Student: A tyrosine sits in a loop of the target, beside a proline and between two cysteines. What are we fitting against it? I have these sequences.

The target, a Lar family restriction alleviation protein from Eubacteriales: MSVKIPTICPYCGGKVIFTDSAVLYGGKSYGDIYLCTNCNASVGVHNGTRRPLGTLANSVLKLKRQEVHRVFDGWWKAQKLGHGEAYRWLAGQMKLPVHRTHIGQFDMVQCEQTIQAVYAAQTEKEAA

The starting binder: EVQLVESGGGLVQAGGSLRLSCVASGIDVSFEILAWYRQPPGNERDWVATIDGGSTYYADSVKGRFTVSRDNAKNTLYLQMNSLEPEDTATYYCWDYYEDIWGQGTLVTVSS

Tutor: A nanobody, whose CDR2 and framework meet that tyrosine, the target's Y11. Numbering runs sequentially along each chain, with no antibody scheme. Every structure and binding effect here is computed, not measured.

Student: The first mutant has G to D at position 53, Y to P at position 97 and E to L at position 99. What happens?

Tutor: In the binder, G53 grazes the target's D107. In CDR3, Y97 lies against target V3, P6, P10 and T55, while E99 has a backbone hydrogen bond to K4 and a salt bridge to R100. The mutant underperforms the start in silico and has no reliable placement. Losing the ring may matter, but the edits cannot be separated.

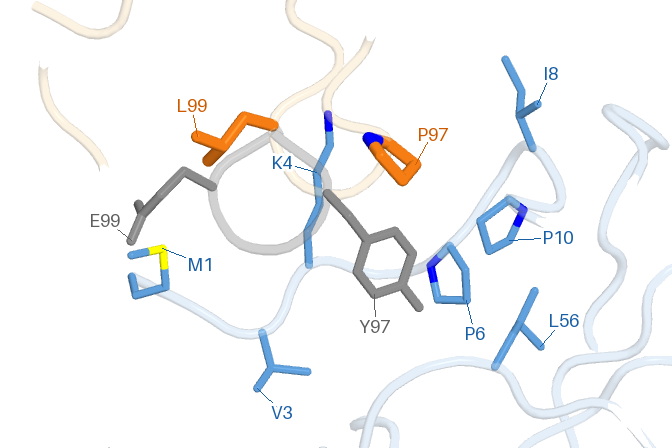
Y to P at position 97 and E to L at position 99, with old side chains gray, new ones orange and target residues, including K4, P6 and P10, blue. Throughout, dashed lines are the polar contacts of just the one model drawn; the description keeps to bonds found in a majority of the models.

Student: What about Y to R at position 57?

Tutor: This CDR2 tyrosine rests on the target's Y11. The edit is predicted to impair binding, and the complex becomes uncertain. A ring probably suits Y11 better than a flexible, charged chain.

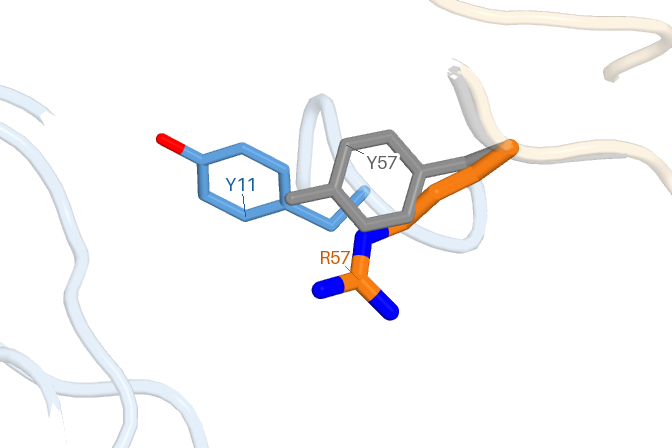
Y to R at position 57, laid onto the earlier design's pose beside target Y11.

Student: And F to P at position 31?

Tutor: F31, in CDR1, leans on target L96 and P97. This mutant underperforms in silico, leaving no trustworthy contacts to read. Proline may offer too little surface or constrain the loop awkwardly.

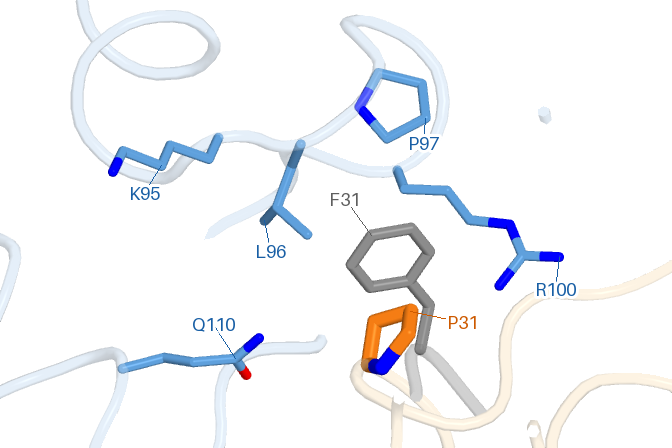
F to P at position 31, near target L96, P97 and R100.

Student: Suppose that edit comes with G to A at position 54 and Y to R at position 57?

Tutor: F31 and Y57 have the contacts just described, and G54 in CDR2 brushes target D107. The combination is predicted to impair binding, with no clear docking arrangement. Two of these edits fare poorly alone, so we learn little about the alanine.

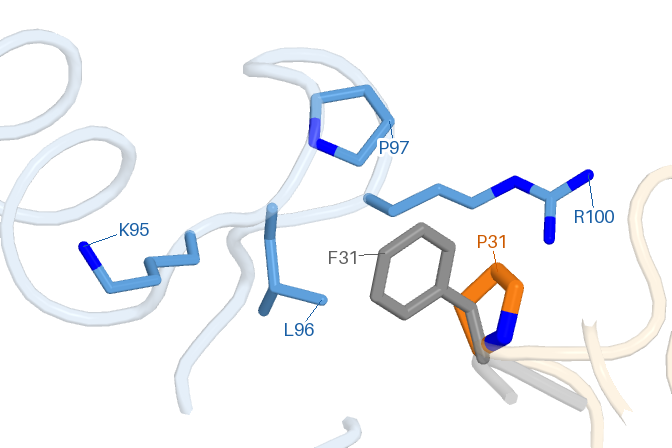
F to P at position 31 in the combined mutant, with target K95, L96, P97 and R100.

Student: How does I to V at position 33 fare?

Tutor: I33 in CDR1 sits against target P10. Valine underperforms in silico, and its placement is unresolved. Being a carbon smaller, it may fill that space less well.

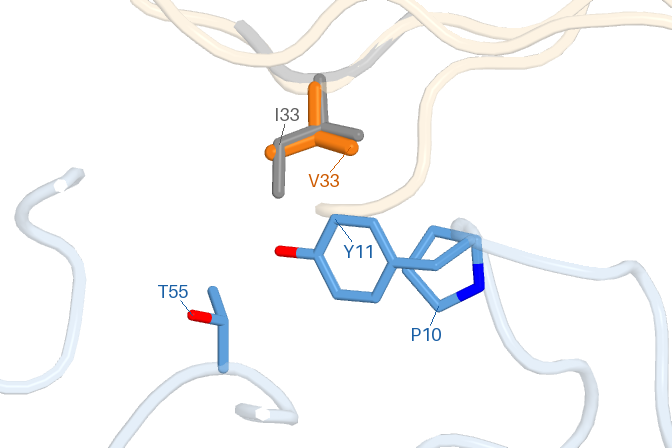
I to V at position 33, beside target P10, Y11 and T55.

Student: What does E to R at position 32 do?

Tutor: E32 in CDR1 forms a salt bridge with target R100. Reversing its charge leaves predicted binding about unchanged, so the start remains the running best. The arginine only skims target M1. Elsewhere, binder W95 gains target I8 and binder G54 bonds to target D107, while some other contacts lapse. These shifts may offset the missing bridge.

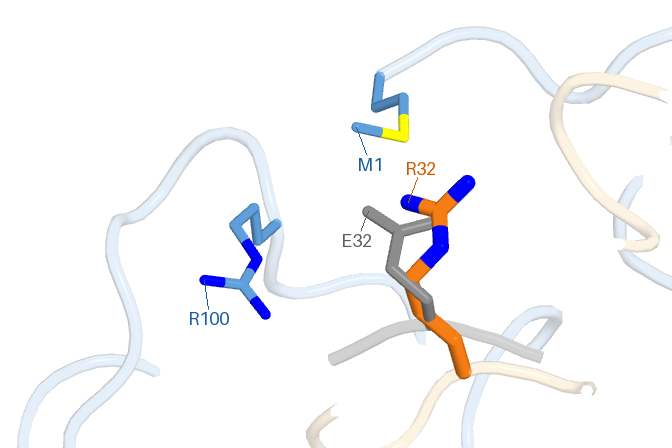
E to R at position 32, with target M1 and R100.

Student: And E to D at position 32?

Tutor: That shortens the side chain reaching target R100 but keeps its charge. It is predicted to impair binding, and no dependable complex emerges. A lost bridge alone would not explain this, since arginine manages without one.

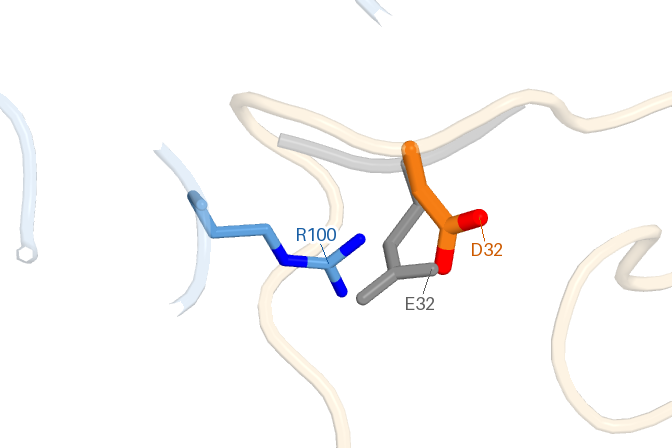
E to D at position 32, near target R100.

Student: Next come F to L at position 31 and Y to M at position 98.

Tutor: F31 touches target L96 and P97. Y98 in CDR3 contacts target V3, T55, R100 and Q105, hydrogen bonding to the last. The pair outperforms the start in silico by a wide margin and becomes the running best.

L31 keeps target P97, while M98 touches T55 and makes a backbone-to-backbone hydrogen bond with K4, which binder E99 releases. Binder Y97 also bonds to the backbone of target L56, and binder W95 and D100 meet target I8 and K4, respectively. Slimmer, flexible side chains may let the loops settle closer, though neither edit can take sole credit.

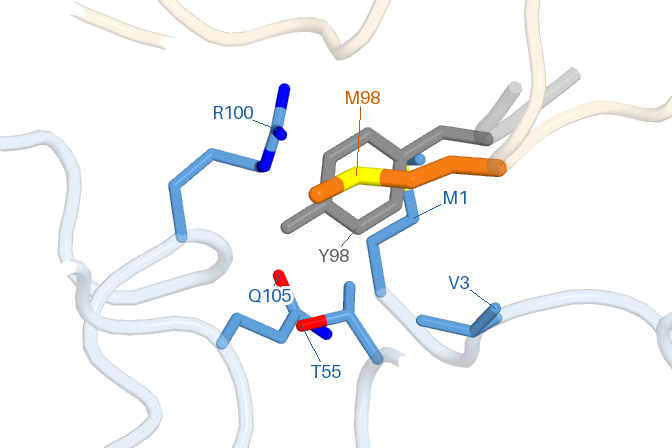
Y to M at position 98, among target V3, T55, R100 and Q105.

Student: With those carried forward, what does G to D at position 53 do alone?

Tutor: G53 lies at the fringe of target D107. The edit is predicted to impair binding severely, with no credible placement. The two acids may repel, or CDR2 may need glycine's backbone freedom.

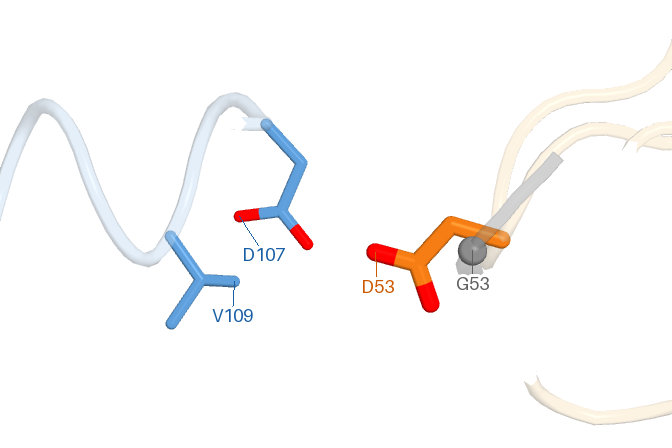
G to D at position 53, near target D107 and V109.

Student: What about M to E at position 98?

Tutor: M98 lies on target T55 and pairs with the K4 backbone. Glutamate underperforms badly in silico, and the binding geometry is uncertain. It could make the same backbone bond, so the likely cost is tucking a charge into a place that suits methionine.

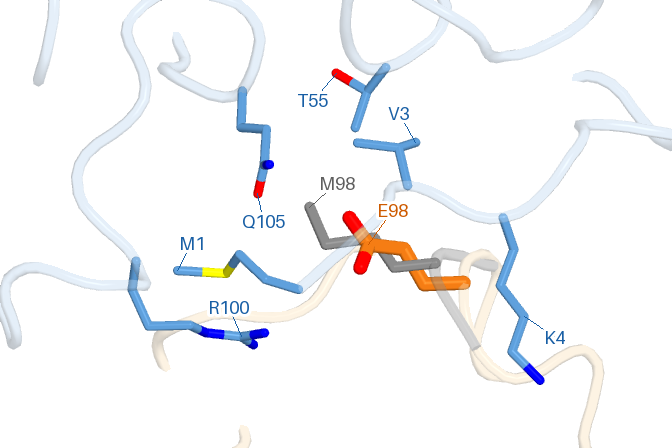
M to E at position 98, with target V3, K4, T55 and R100.

Student: And D to F at position 52?

Tutor: D52 in CDR2 touches and hydrogen bonds to target Y11, but sits near the similarly charged D107. Phenylalanine is predicted to improve binding and joins the running best. Its ring rests against both Y11 and D107, although binder L31 loses target P97. Removing repulsion and adding nonpolar surface probably outweigh the lost hydrogen bond.

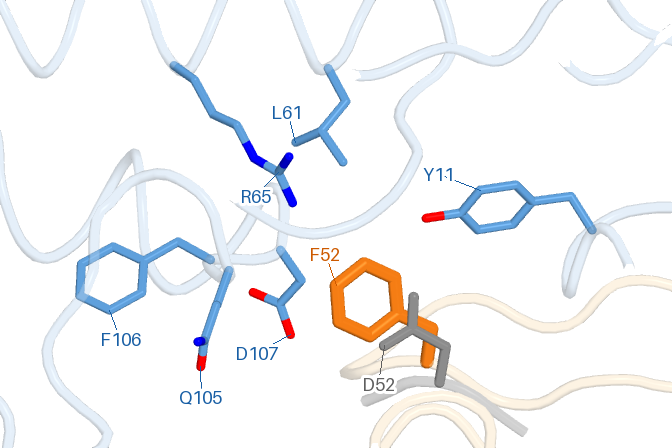
D to F at position 52, surrounded by target Y11, L61, R65 and D107.

Student: What follows from W to V at position 95?

Tutor: W95 in CDR3 spans target I8 and P10. The mutant greatly underperforms the running best in silico. Valine makes no lasting target contact, binder F52 loses target Y11, and binder L31 loses the hold it now has on target R100. New polar contacts from binder Y97 and E99 apparently cannot compensate. The large ring seems to support the wider interface.

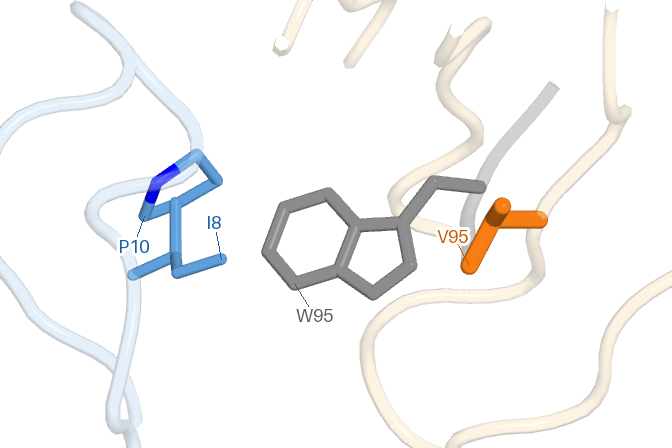
W to V at position 95, facing target I8 and P10.

Student: Now take I to V at position 33, Y to F at position 57 and M to R at position 98.

Tutor: I33 touches target P10 and T55, Y57 touches target Y11, and M98 engages target K4 and T55. Together, the edits are predicted to impair binding sharply. V33 retains only P10, and F57 retains Y11. R98 keeps the K4 bond and reaches target M1 and V3, but also meets the positive R100, and binder W95 loses target I8. Repulsion is plausible, though the valine fared poorly alone earlier and may contribute.

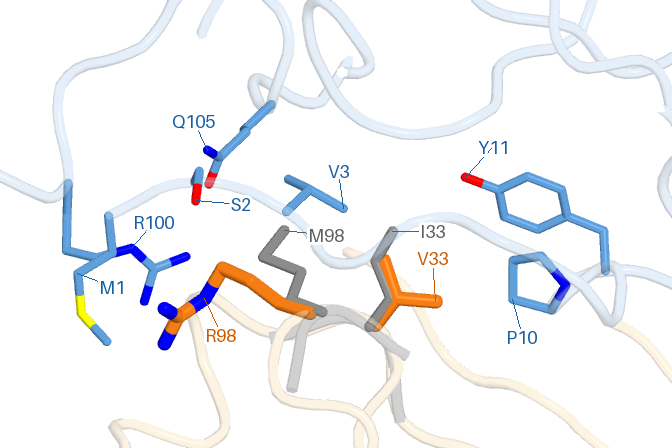
M to R at position 98 and I to V at position 33, with target M1, V3, P10 and R100.

Student: How about F to R at position 52?

Tutor: F52 lies against target Y11 and D107. Arginine underperforms in silico, despite hydrogen bonds to target Y11, T55 and the L56 backbone. It approaches the positive target R65, while binder W95 and L31 lose target P10 and R100, respectively. With both D107 and R65 nearby, either charge meets its like, which may be why a neutral ring does best.

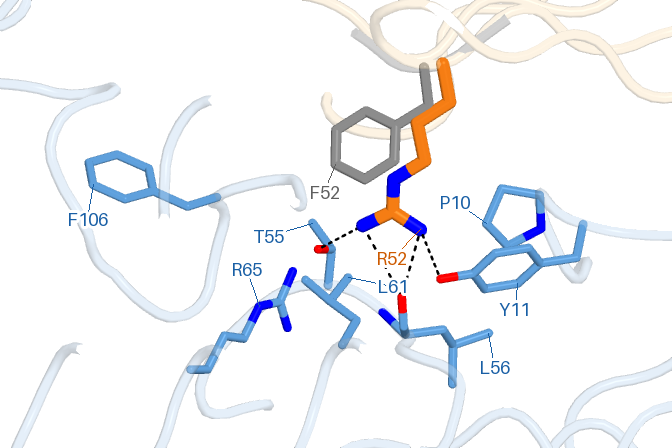
F to R at position 52, near target Y11, T55, L56 and R65.

Student: What of D to I at position 28, E to D at position 32 and T to A at position 50?

Tutor: D28 in CDR1 has no persistent target contact, E32 bridges to target R100, and T50 in CDR2 touches target P10 and bonds to its backbone. This mutant is predicted to improve binding, and all three edits enter the running best.

I28 skims target P97 and R100, D32 keeps the bridge, and A50 only grazes P10. Binder W47 now bonds to that proline's backbone, while binder I33 and M98 gain target Y11 and M1, respectively. Alanine may make room for its neighbours, but no edit is isolated here. Aspartate at position 32 underperformed alone in the starting design, so its surroundings may matter.

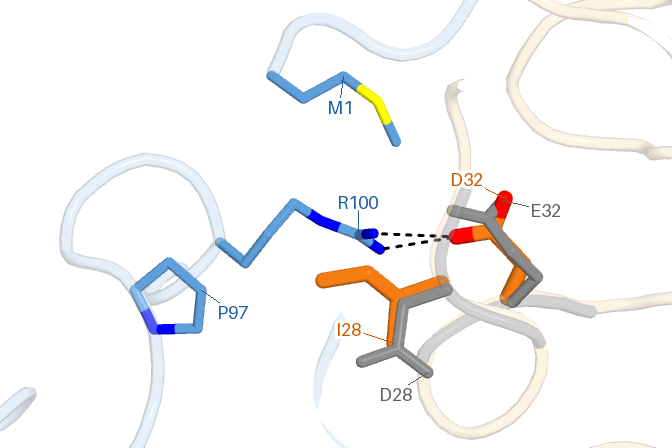
E to D at position 32 and D to I at position 28, with target M1, P97 and R100.

Student: And D to Y at position 32?

Tutor: D32 pairs with the charge of target R100. Tyrosine underperforms heavily in silico. It lies against R100 without a salt bridge, and binder M98 loses target M1. Since arginine was tolerated earlier, either the bridge matters more in this design or the rigid ring fits poorly.

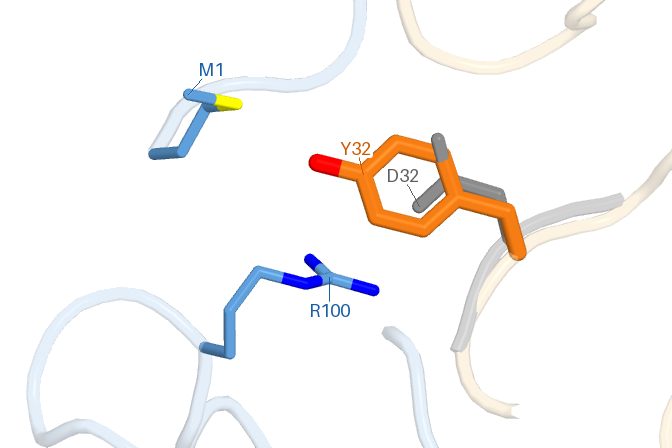
D to Y at position 32, beside target M1 and R100.

Student: Which design comes out best overall?

Tutor: The one carrying I28, L31, D32, A50, F52 and M98. It far outperforms the start in silico, and its interface is predicted with confidence.

Its sequence is: EVQLVESGGGLVQAGGSLRLSCVASGIIVSLDILAWYRQPPGNERDWVAAIFGGSTYYADSVKGRFTVSRDNAKNTLYLQMNSLEPEDTATYYCWDYMEDIWGQGTLVTVSS

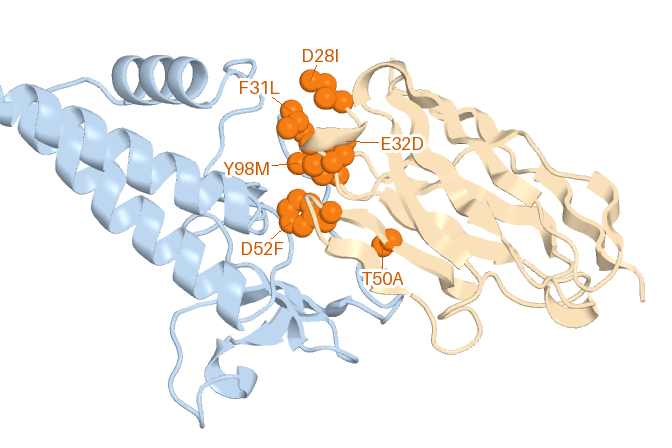
The whole final complex, with the target pale blue, the binder pale orange and side chains that differ from the start as orange spheres.

Student: So what does this target want from a binder?

Tutor: The predictions favor large nonpolar and aromatic side chains around the target loop from I8 to G13. Binder W95 covers I8 and P10, I33 reaches P10, and W47, F52 and Y57 gather around Y11. In CDR3, they favor keeping Y97 across target V3, P6, P10 and T55, with a flexible, uncharged M98 whose backbone pairs with target K4. Near target R100, the favored design offers leucine at position 31 and an acid at position 32.

They weigh against charges at binder positions 52 and 98, aspartate at 53, arginine at 57, proline at 31, tyrosine at 32, and shrinking 33 or 95 to valine.